# Designing a nanobody against CutA

The surface this nanobody covers on CutA, a divalent-cation tolerance protein from Solirubrobacter, spans several strands, neighbouring loops and parts of helices. It mixes aromatic rings and prolines with charged side chains and accessible backbone.

Target sequence: MTDSDLVEVTITAPDADWLTDLCRQLVDARLASSAHVIHPVTSIYRWKGDVHQAAEARAFLRSRLDLLDRLTAYVVERHPYDVPNVTAVPLIGGNSEYLTWVRTETADRESAR

Starting nanobody: QVQLQESGGGLVQAGGSLRLSCAASGSLSSFNATGWYRQAPGKEREQVAGIYRRGFTLYADSVKGRFTISRDNDTVYLQMNSLKPEDTAVYYCAASESPFVTVSDGSAYWGQGTQVTVSS

In silico complex, binder last:
Amino acid sequence: MTDSDLVEVTITAPDADWLTDLCRQLVDARLASSAHVIHPVTSIYRWKGDVHQAAEARAFLRSRLDLLDRLTAYVVERHPYDVPNVTAVPLIGGNSEYLTWVRTETADRESAR
Amino acid sequence: QVQLQESGGGLVQAGGSLRLSCAASGSLSSFNATGWYRQAPGKEREQVAGIYRRGFTLYADSVKGRFTISRDNDTVYLQMNSLKPEDTAVYYCAASESPFVTVSDGSAYWGQGTQVTVSS
Repeated sequence: MTDSDLVEVTITAPDADWLTDLCRQLVDARLASSAHVIHPVTSIYRWKGDVHQAAEARAFLRSRLDLLDRLTAYVVERHPYDVPNVTAVPLIGGNSEYLTWVRTETADRESAR
Repeated sequence: QVQLQESGGGLVQAGGSLRLSCAASGSLSSFNATGWYRQAPGKEREQVAGIYRRGFTLYADSVKGRFTISRDNDTVYLQMNSLKPEDTAVYYCAASESPFVTVSDGSAYWGQGTQVTVSS
């Protein structure tokens, strides 16, 4: 059983260009190693008793579990929505060289020494 | 129940400008997002612009740099400059109260639409 220190984080947003720029900021800050942005995404949700549908963009990011709170705060502070979708699932395994790369690219270079 | 009423459409020559207005029967401050959509004959309705309570604005690629969305307490506006024949469509105002909501086809309230026709 793998006790994962890594997560996939997902974010939805109303605009693909905005979300791509946010992902660039997150990678530049080493809060994520990488991101995939897809659009259009059909969102189906319930609100005040009704089911609604909307078009959105969605990002999938790779990061460390111990960065999740910081990543979430960074996104929530900047996001157009009042209650944005910023959620995560653990990476339970995979290509070990890729997972090592994720750890390396999210390490604080000054504190890693 | 909130009602939305568009105005400001009409016929204009290519290169011209129009300003659309959308008045709400109540205050727009109750909506997390408001925006403009358009539908040309035989085409799917598309989002043109949106504005969120926190001030974020977004635009379709086809109108970036030419259209500007803005809002006061009672009205949302769409300033349309450098109009092209391809901008010809019925323009709809839409609004949503959901805190999770994008401005899109899933918006809860819609206006009746206003026609914009751009002649070449």

Residues are numbered sequentially along each chain, not by an antibody scheme. The binder's CDR2 lies against target Pro14, Trp18 and the loop around Pro80, while CDR3 reaches target Tyr45, Trp47, Lys48 and Val83. All structures and binding outcomes here are computed predictions, not laboratory measurements. Each round makes replacements in the parent, the best design so far.

## The flank of CDR2

Round 1 makes Y59N, and predicted binding is essentially unchanged. Neither tyrosine nor asparagine keeps a steady contact with the target, which probably explains the indifference. The parent stays.

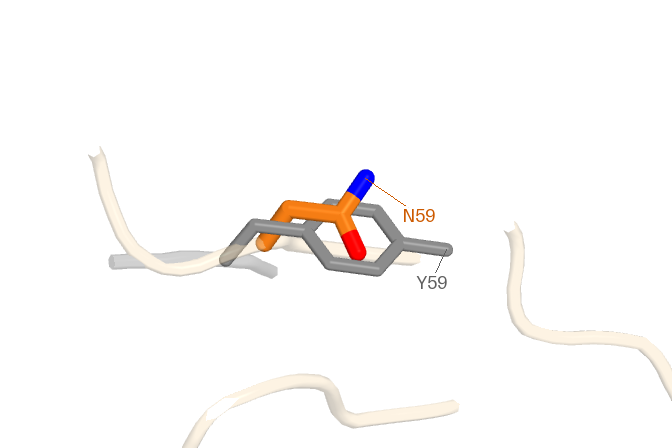
Y59N, with no target residue near enough to draw; close-ups show old side chains in gray, new ones in orange and target residues in blue. Only one of the repeated predictions is pictured each time, with dashes for its possible hydrogen bonds; the description keeps to bonds found in a majority of the models.

## CDR3 along the target's strands

Round 2 combines E97I and T102V, and the design ranks worse. In the parent, binder Glu97 forms a salt bridge with target Lys48, and binder Thr102 rests against target Pro14. The variant cannot be placed reliably. Isoleucine cannot pair with a charge, but either replacement could be responsible.

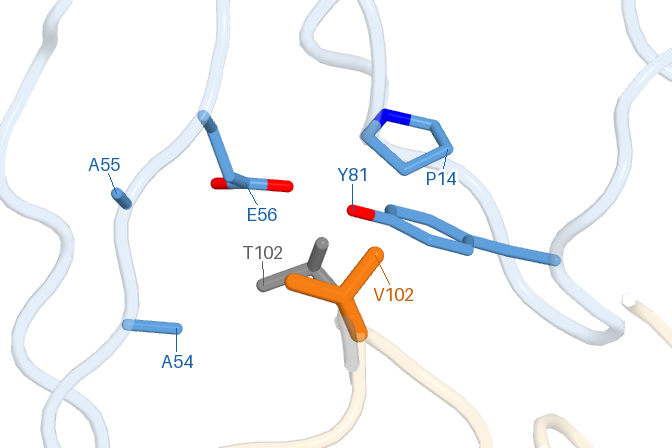
T102V beside target Pro14, Ala54, Glu56 and Tyr81.

With E97D and G106T in round 3, predicted binding is improved. The binder's shorter Asp97 keeps the salt bridge to target Lys48 and adds a hydrogen bond to Trp47. Binder Gly106 only grazes the target, whereas Thr106 hydrogen-bonds to the backbone of target Gln53. Either gain may matter, and both replacements carry forward.

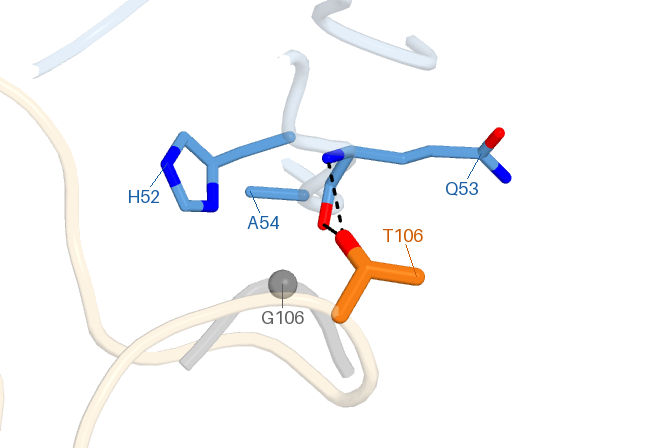
G106T beside target His52, Gln53 and Ala54.

## CDR2 near target Pro14

Round 4 tries L58K, and predicted affinity is lower. Binder Leu58 only brushes target Pro14 and Asp15. Lysine might seem a natural partner for that aspartate, but the variant's placement is uncertain, and the contacts do not explain the loss.

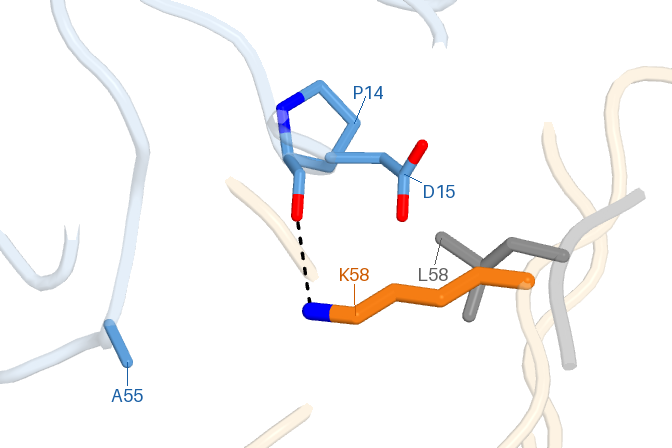
L58K near target Pro14, Asp15 and Ala55.

## CDR3 around target Trp47 and His52

Round 5 brings S98A and T106D, and the design is predicted to bind more tightly. Binder Ala98 sits against target Trp47 as serine does, suggesting that the hydroxyl is dispensable. Binder Asp106 retains the bond to target Gln53, adds a backbone hydrogen bond to His52 and nestles against both. Binder Thr102 also gains contact with target Pro14 and a backbone hydrogen bond to Tyr81. Both replacements join the parent, their separate effects unknown.

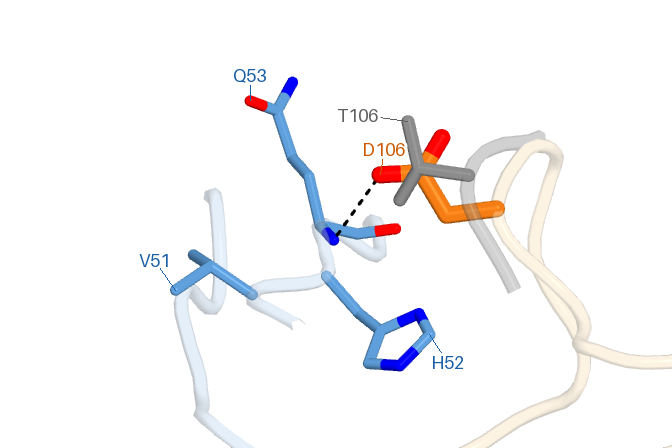
T106D beside target Val51, His52 and Gln53.

F100W, in round 6, ranks worse. Binder Phe100 lies against both Tyr45 and Trp47 of the target, while tryptophan keeps only Trp47. The larger ring may fit this aromatic patch less well.

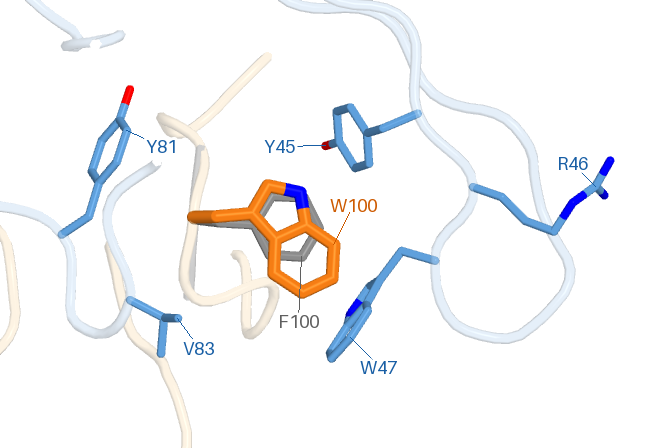
F100W with target Tyr45, Trp47 and Val83.

Round 7 pairs F100Y with T102L, and predicted binding is greatly reduced. No dependable arrangement emerges. The replacements add a hydroxyl to the ring facing target Tyr45 and Trp47, and enlarge a residue touching target Pro14 and Glu56. Crowding at either site is plausible.

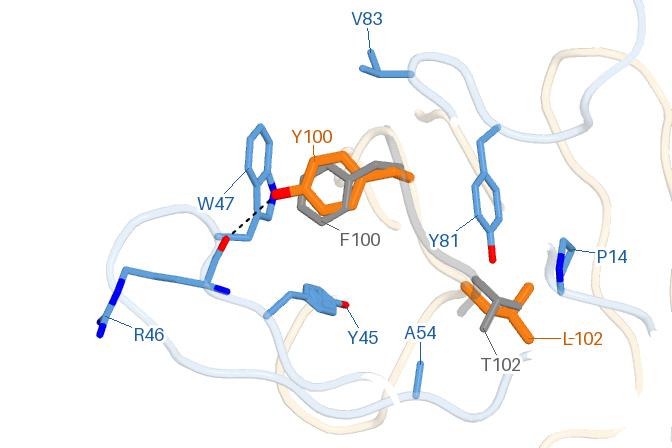
F100Y and T102L among target Pro14, Tyr45, Trp47 and Tyr81.

After P99Y in round 8, the design is predicted to bind more weakly. Tyrosine preserves proline's contacts with target Trp47 and Val83, and its backbone-to-backbone hydrogen bonds with Asp82 and Val83. Binder Ser104 even gains a hydrogen bond to target Tyr45. The contacts leave the result unexplained, though proline's rigidity may help shape the loop.

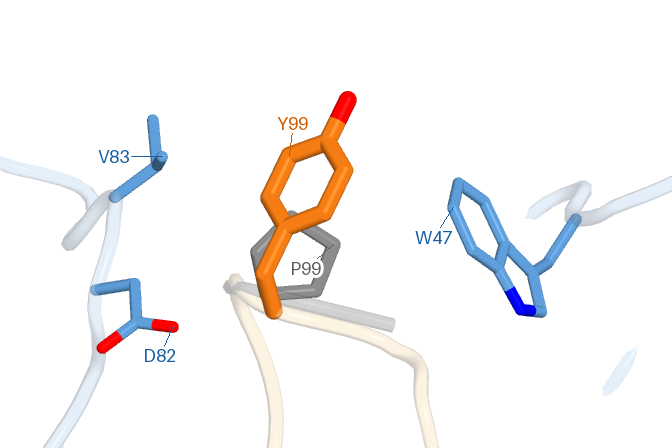
P99Y beside target Trp47, Asp82 and Val83.

Round 9 makes D97Y and P99A, which together rank far worse. The new contacts are uncertain. Tyrosine removes the charge that pairs with target Lys48, and alanine may loosen the backbone that meets target Asp82 and Val83.

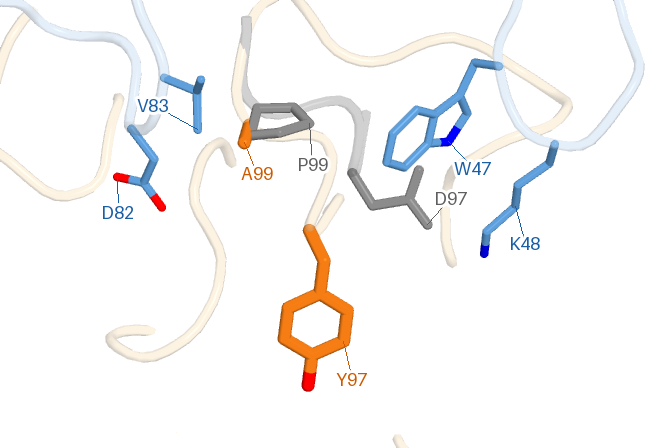
D97Y and P99A with target Trp47, Lys48, Asp82 and Val83.

Round 10 tests T102V alone, and predicted affinity is lower. Valine is close to threonine in size and still touches target Pro14, but loses the Glu56 contact and the backbone hydrogen bond to Tyr81. Exchanging a hydroxyl for a methyl may shift how the loop sits.

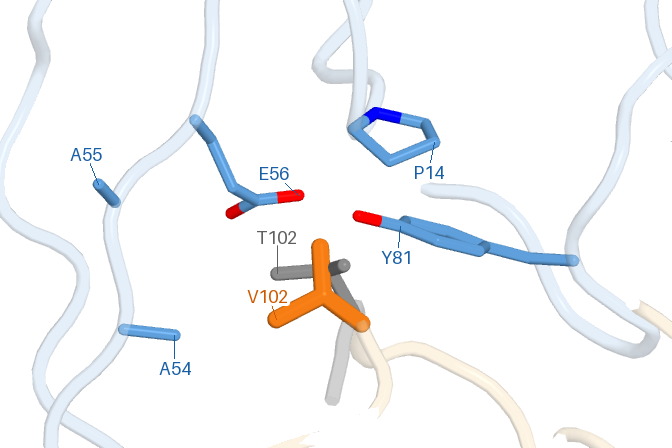
T102V among target Pro14, Glu56 and Tyr81.

## CDR2 against target Trp18 and Pro80

In round 11, F56R reduces predicted binding. Binder Phe56 fits against target Asp15, Trp18 and Pro80, whereas arginine merely skims Arg78 and Pro80. Binder Leu58 picks up target Asp15, but binder Asp106 loses its bond to target His52. A flexible, charged chain seems a poor substitute for a flat ring here.

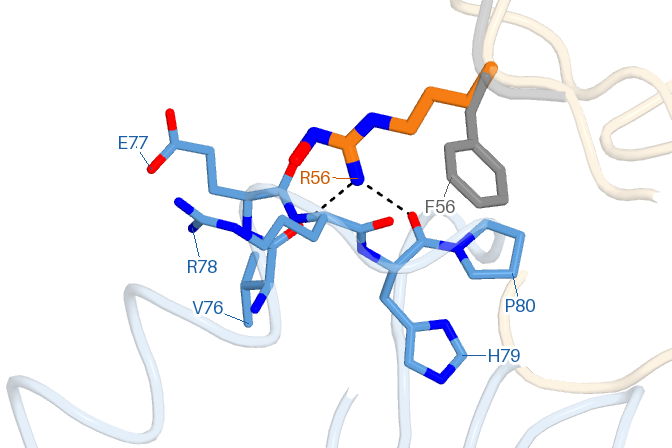
F56R near target Arg78, His79 and Pro80, with the old binder laid onto the new pose.

## CDR3 and the strands' side chains

Round 12 introduces D97I and A98W, and predicted affinity is much lower. The complex is too uncertain to read. Isoleucine cannot reproduce aspartate's polar bonds to target Trp47 and Lys48, and tryptophan may be too bulky where alanine meets Trp47.

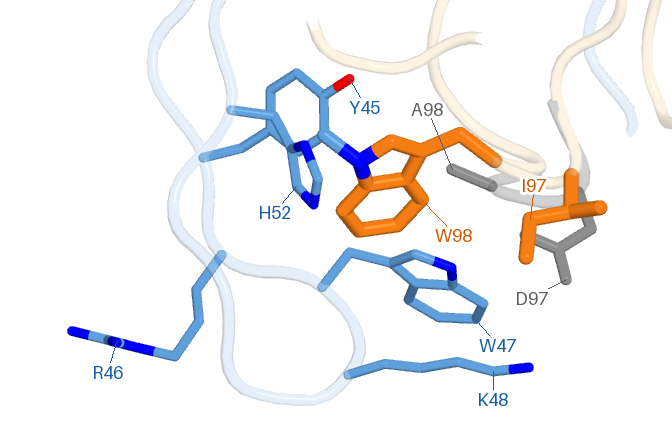
D97I and A98W near target Tyr45, Trp47 and Lys48.

D97Y with D106E, in round 13, ranks far worse. Again there is no trustworthy placement. The binder loses its acidic partner for target Lys48, while the longer glutamate may disturb the fit at target His52 and Gln53. The two effects cannot be separated.

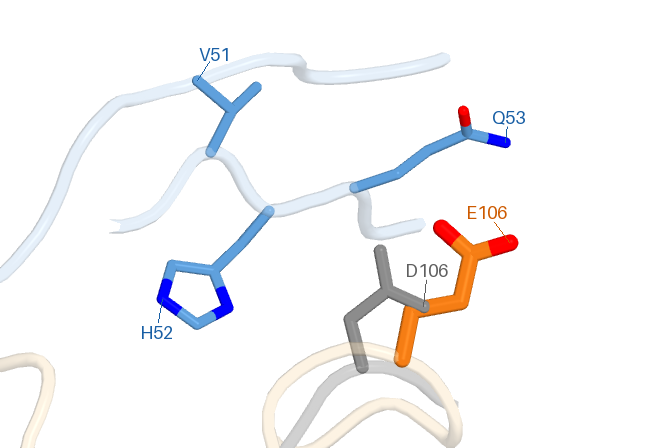
D106E beside target Val51, His52 and Gln53.

Round 14 makes V101M, and predicted affinity is higher. Methionine keeps valine's contacts with target Tyr45 and Glu56 and extends to Ser43 and Ala54. Its longer, flexible side chain probably covers the strand surface more fully. Met101 enters the parent.

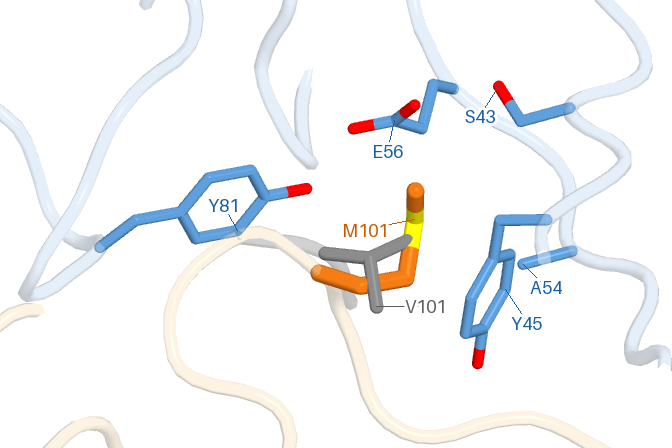
V101M among target Ser43, Tyr45, Ala54 and Glu56.

With P99I and M101R, the round 15 design is predicted to bind far more weakly. Binder Ile99 retains proline's contacts, and Arg101 gains a hydrogen bond to target Tyr45 and a salt bridge to target Glu56. However, arginine gives up target Ser43 and Ala54, and binder Thr102 loses its bond to target Tyr81. Lost packing or loop rigidity may outweigh the new polar bonds.

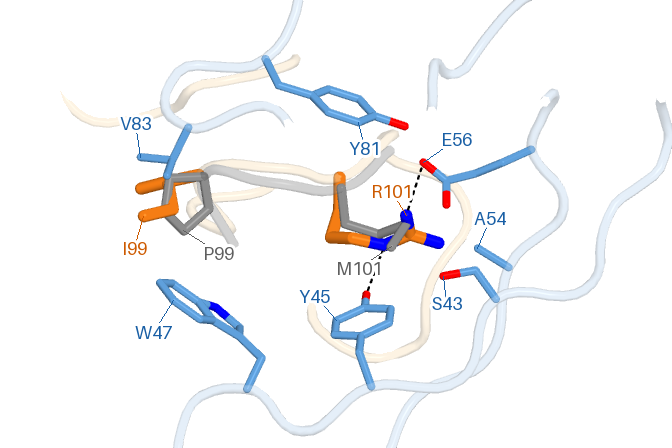
P99I and M101R with target Tyr45, Trp47, Glu56 and Val83.

## CDR1 and CDR3 around target Tyr81

Round 16 combines N32H and T102P, and the design ranks better. Binder His32 settles against target Tyr81 and Asp82, which asparagine hardly reaches. Binder Pro102 meets target Ala54, Glu56 and Tyr81, giving up threonine's Pro14 contact and backbone hydrogen bond, while binder Met101 releases target Ala54. Closer packing or a stiffer loop may compensate, though neither replacement is tested alone. Both carry forward.

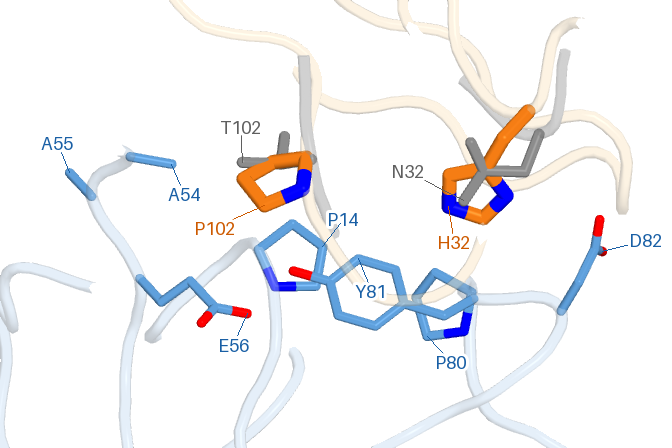
N32H and T102P among target Ala54, Glu56, Tyr81 and Asp82.

Round 17 applies H32N and M101T, and predicted binding is reduced. Binder Asn32 makes only glancing contact around target Tyr81. Binder Thr101 touches and hydrogen-bonds to target Tyr45 but loses Ser43 and Glu56. Reduced coverage at either position could explain the drop, and the parent stays.

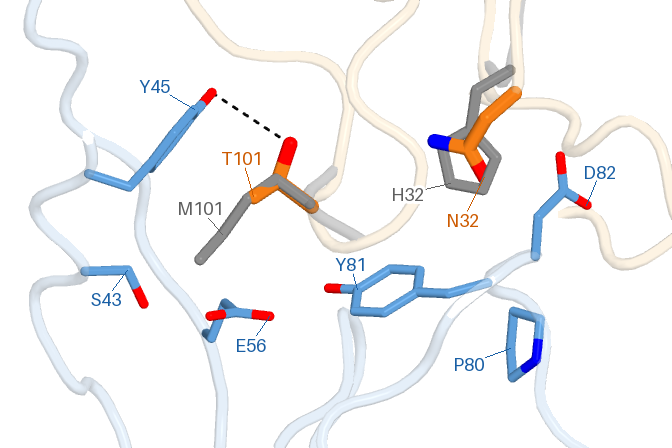
H32N and M101T with target Ser43, Tyr45, Glu56, Tyr81 and Asp82.

## The whole interface

The best design comes from round 16 and carries N32H, E97D, S98A, V101M, T102P and G106D relative to the start. It ranks far better than the starting nanobody, and its interface is predicted with confidence.

Final nanobody: QVQLQESGGGLVQAGGSLRLSCAASGSLSSFHATGWYRQAPGKEREQVAGIYRRGFTLYADSVKGRFTISRDNDTVYLQMNSLKPEDTAVYYCAASDAPFMPVSDDSAYWGQGTQVTVSS

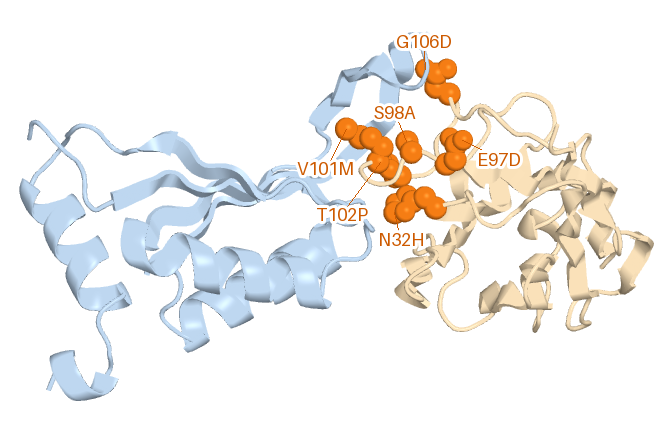
The final complex, with the target pale blue, the binder pale orange and side chains that differ from the start as orange spheres.

The predictions favor a CDR3 with a nonpolar centre between short acidic residues. Binder Asp97 engages target Trp47 and Lys48, while binder Asp106 holds target His52 and Gln53. Between them, the binder's small Ala98, rigid Pro99 and aromatic Phe100 gather around target Trp47, and its long Met101 and compact Pro102 cover the strands near target Glu56.

Outside CDR3, the favored design sets binder His32 and Tyr52 against target Tyr81, and binder Phe56 against target Trp18 and Pro80. Binder Arg53 pairs with target Asp82 and binder Arg54 bonds to nearby target backbone, although neither is varied.

The predictions disfavor enlarging binder Phe100, replacing Pro99, or putting positive charge at 56 or 58. Every design lacking the acid at 97 also ranks worse, though each carries a second replacement. On this surface, close fit appears to count for more than an extra polar bond.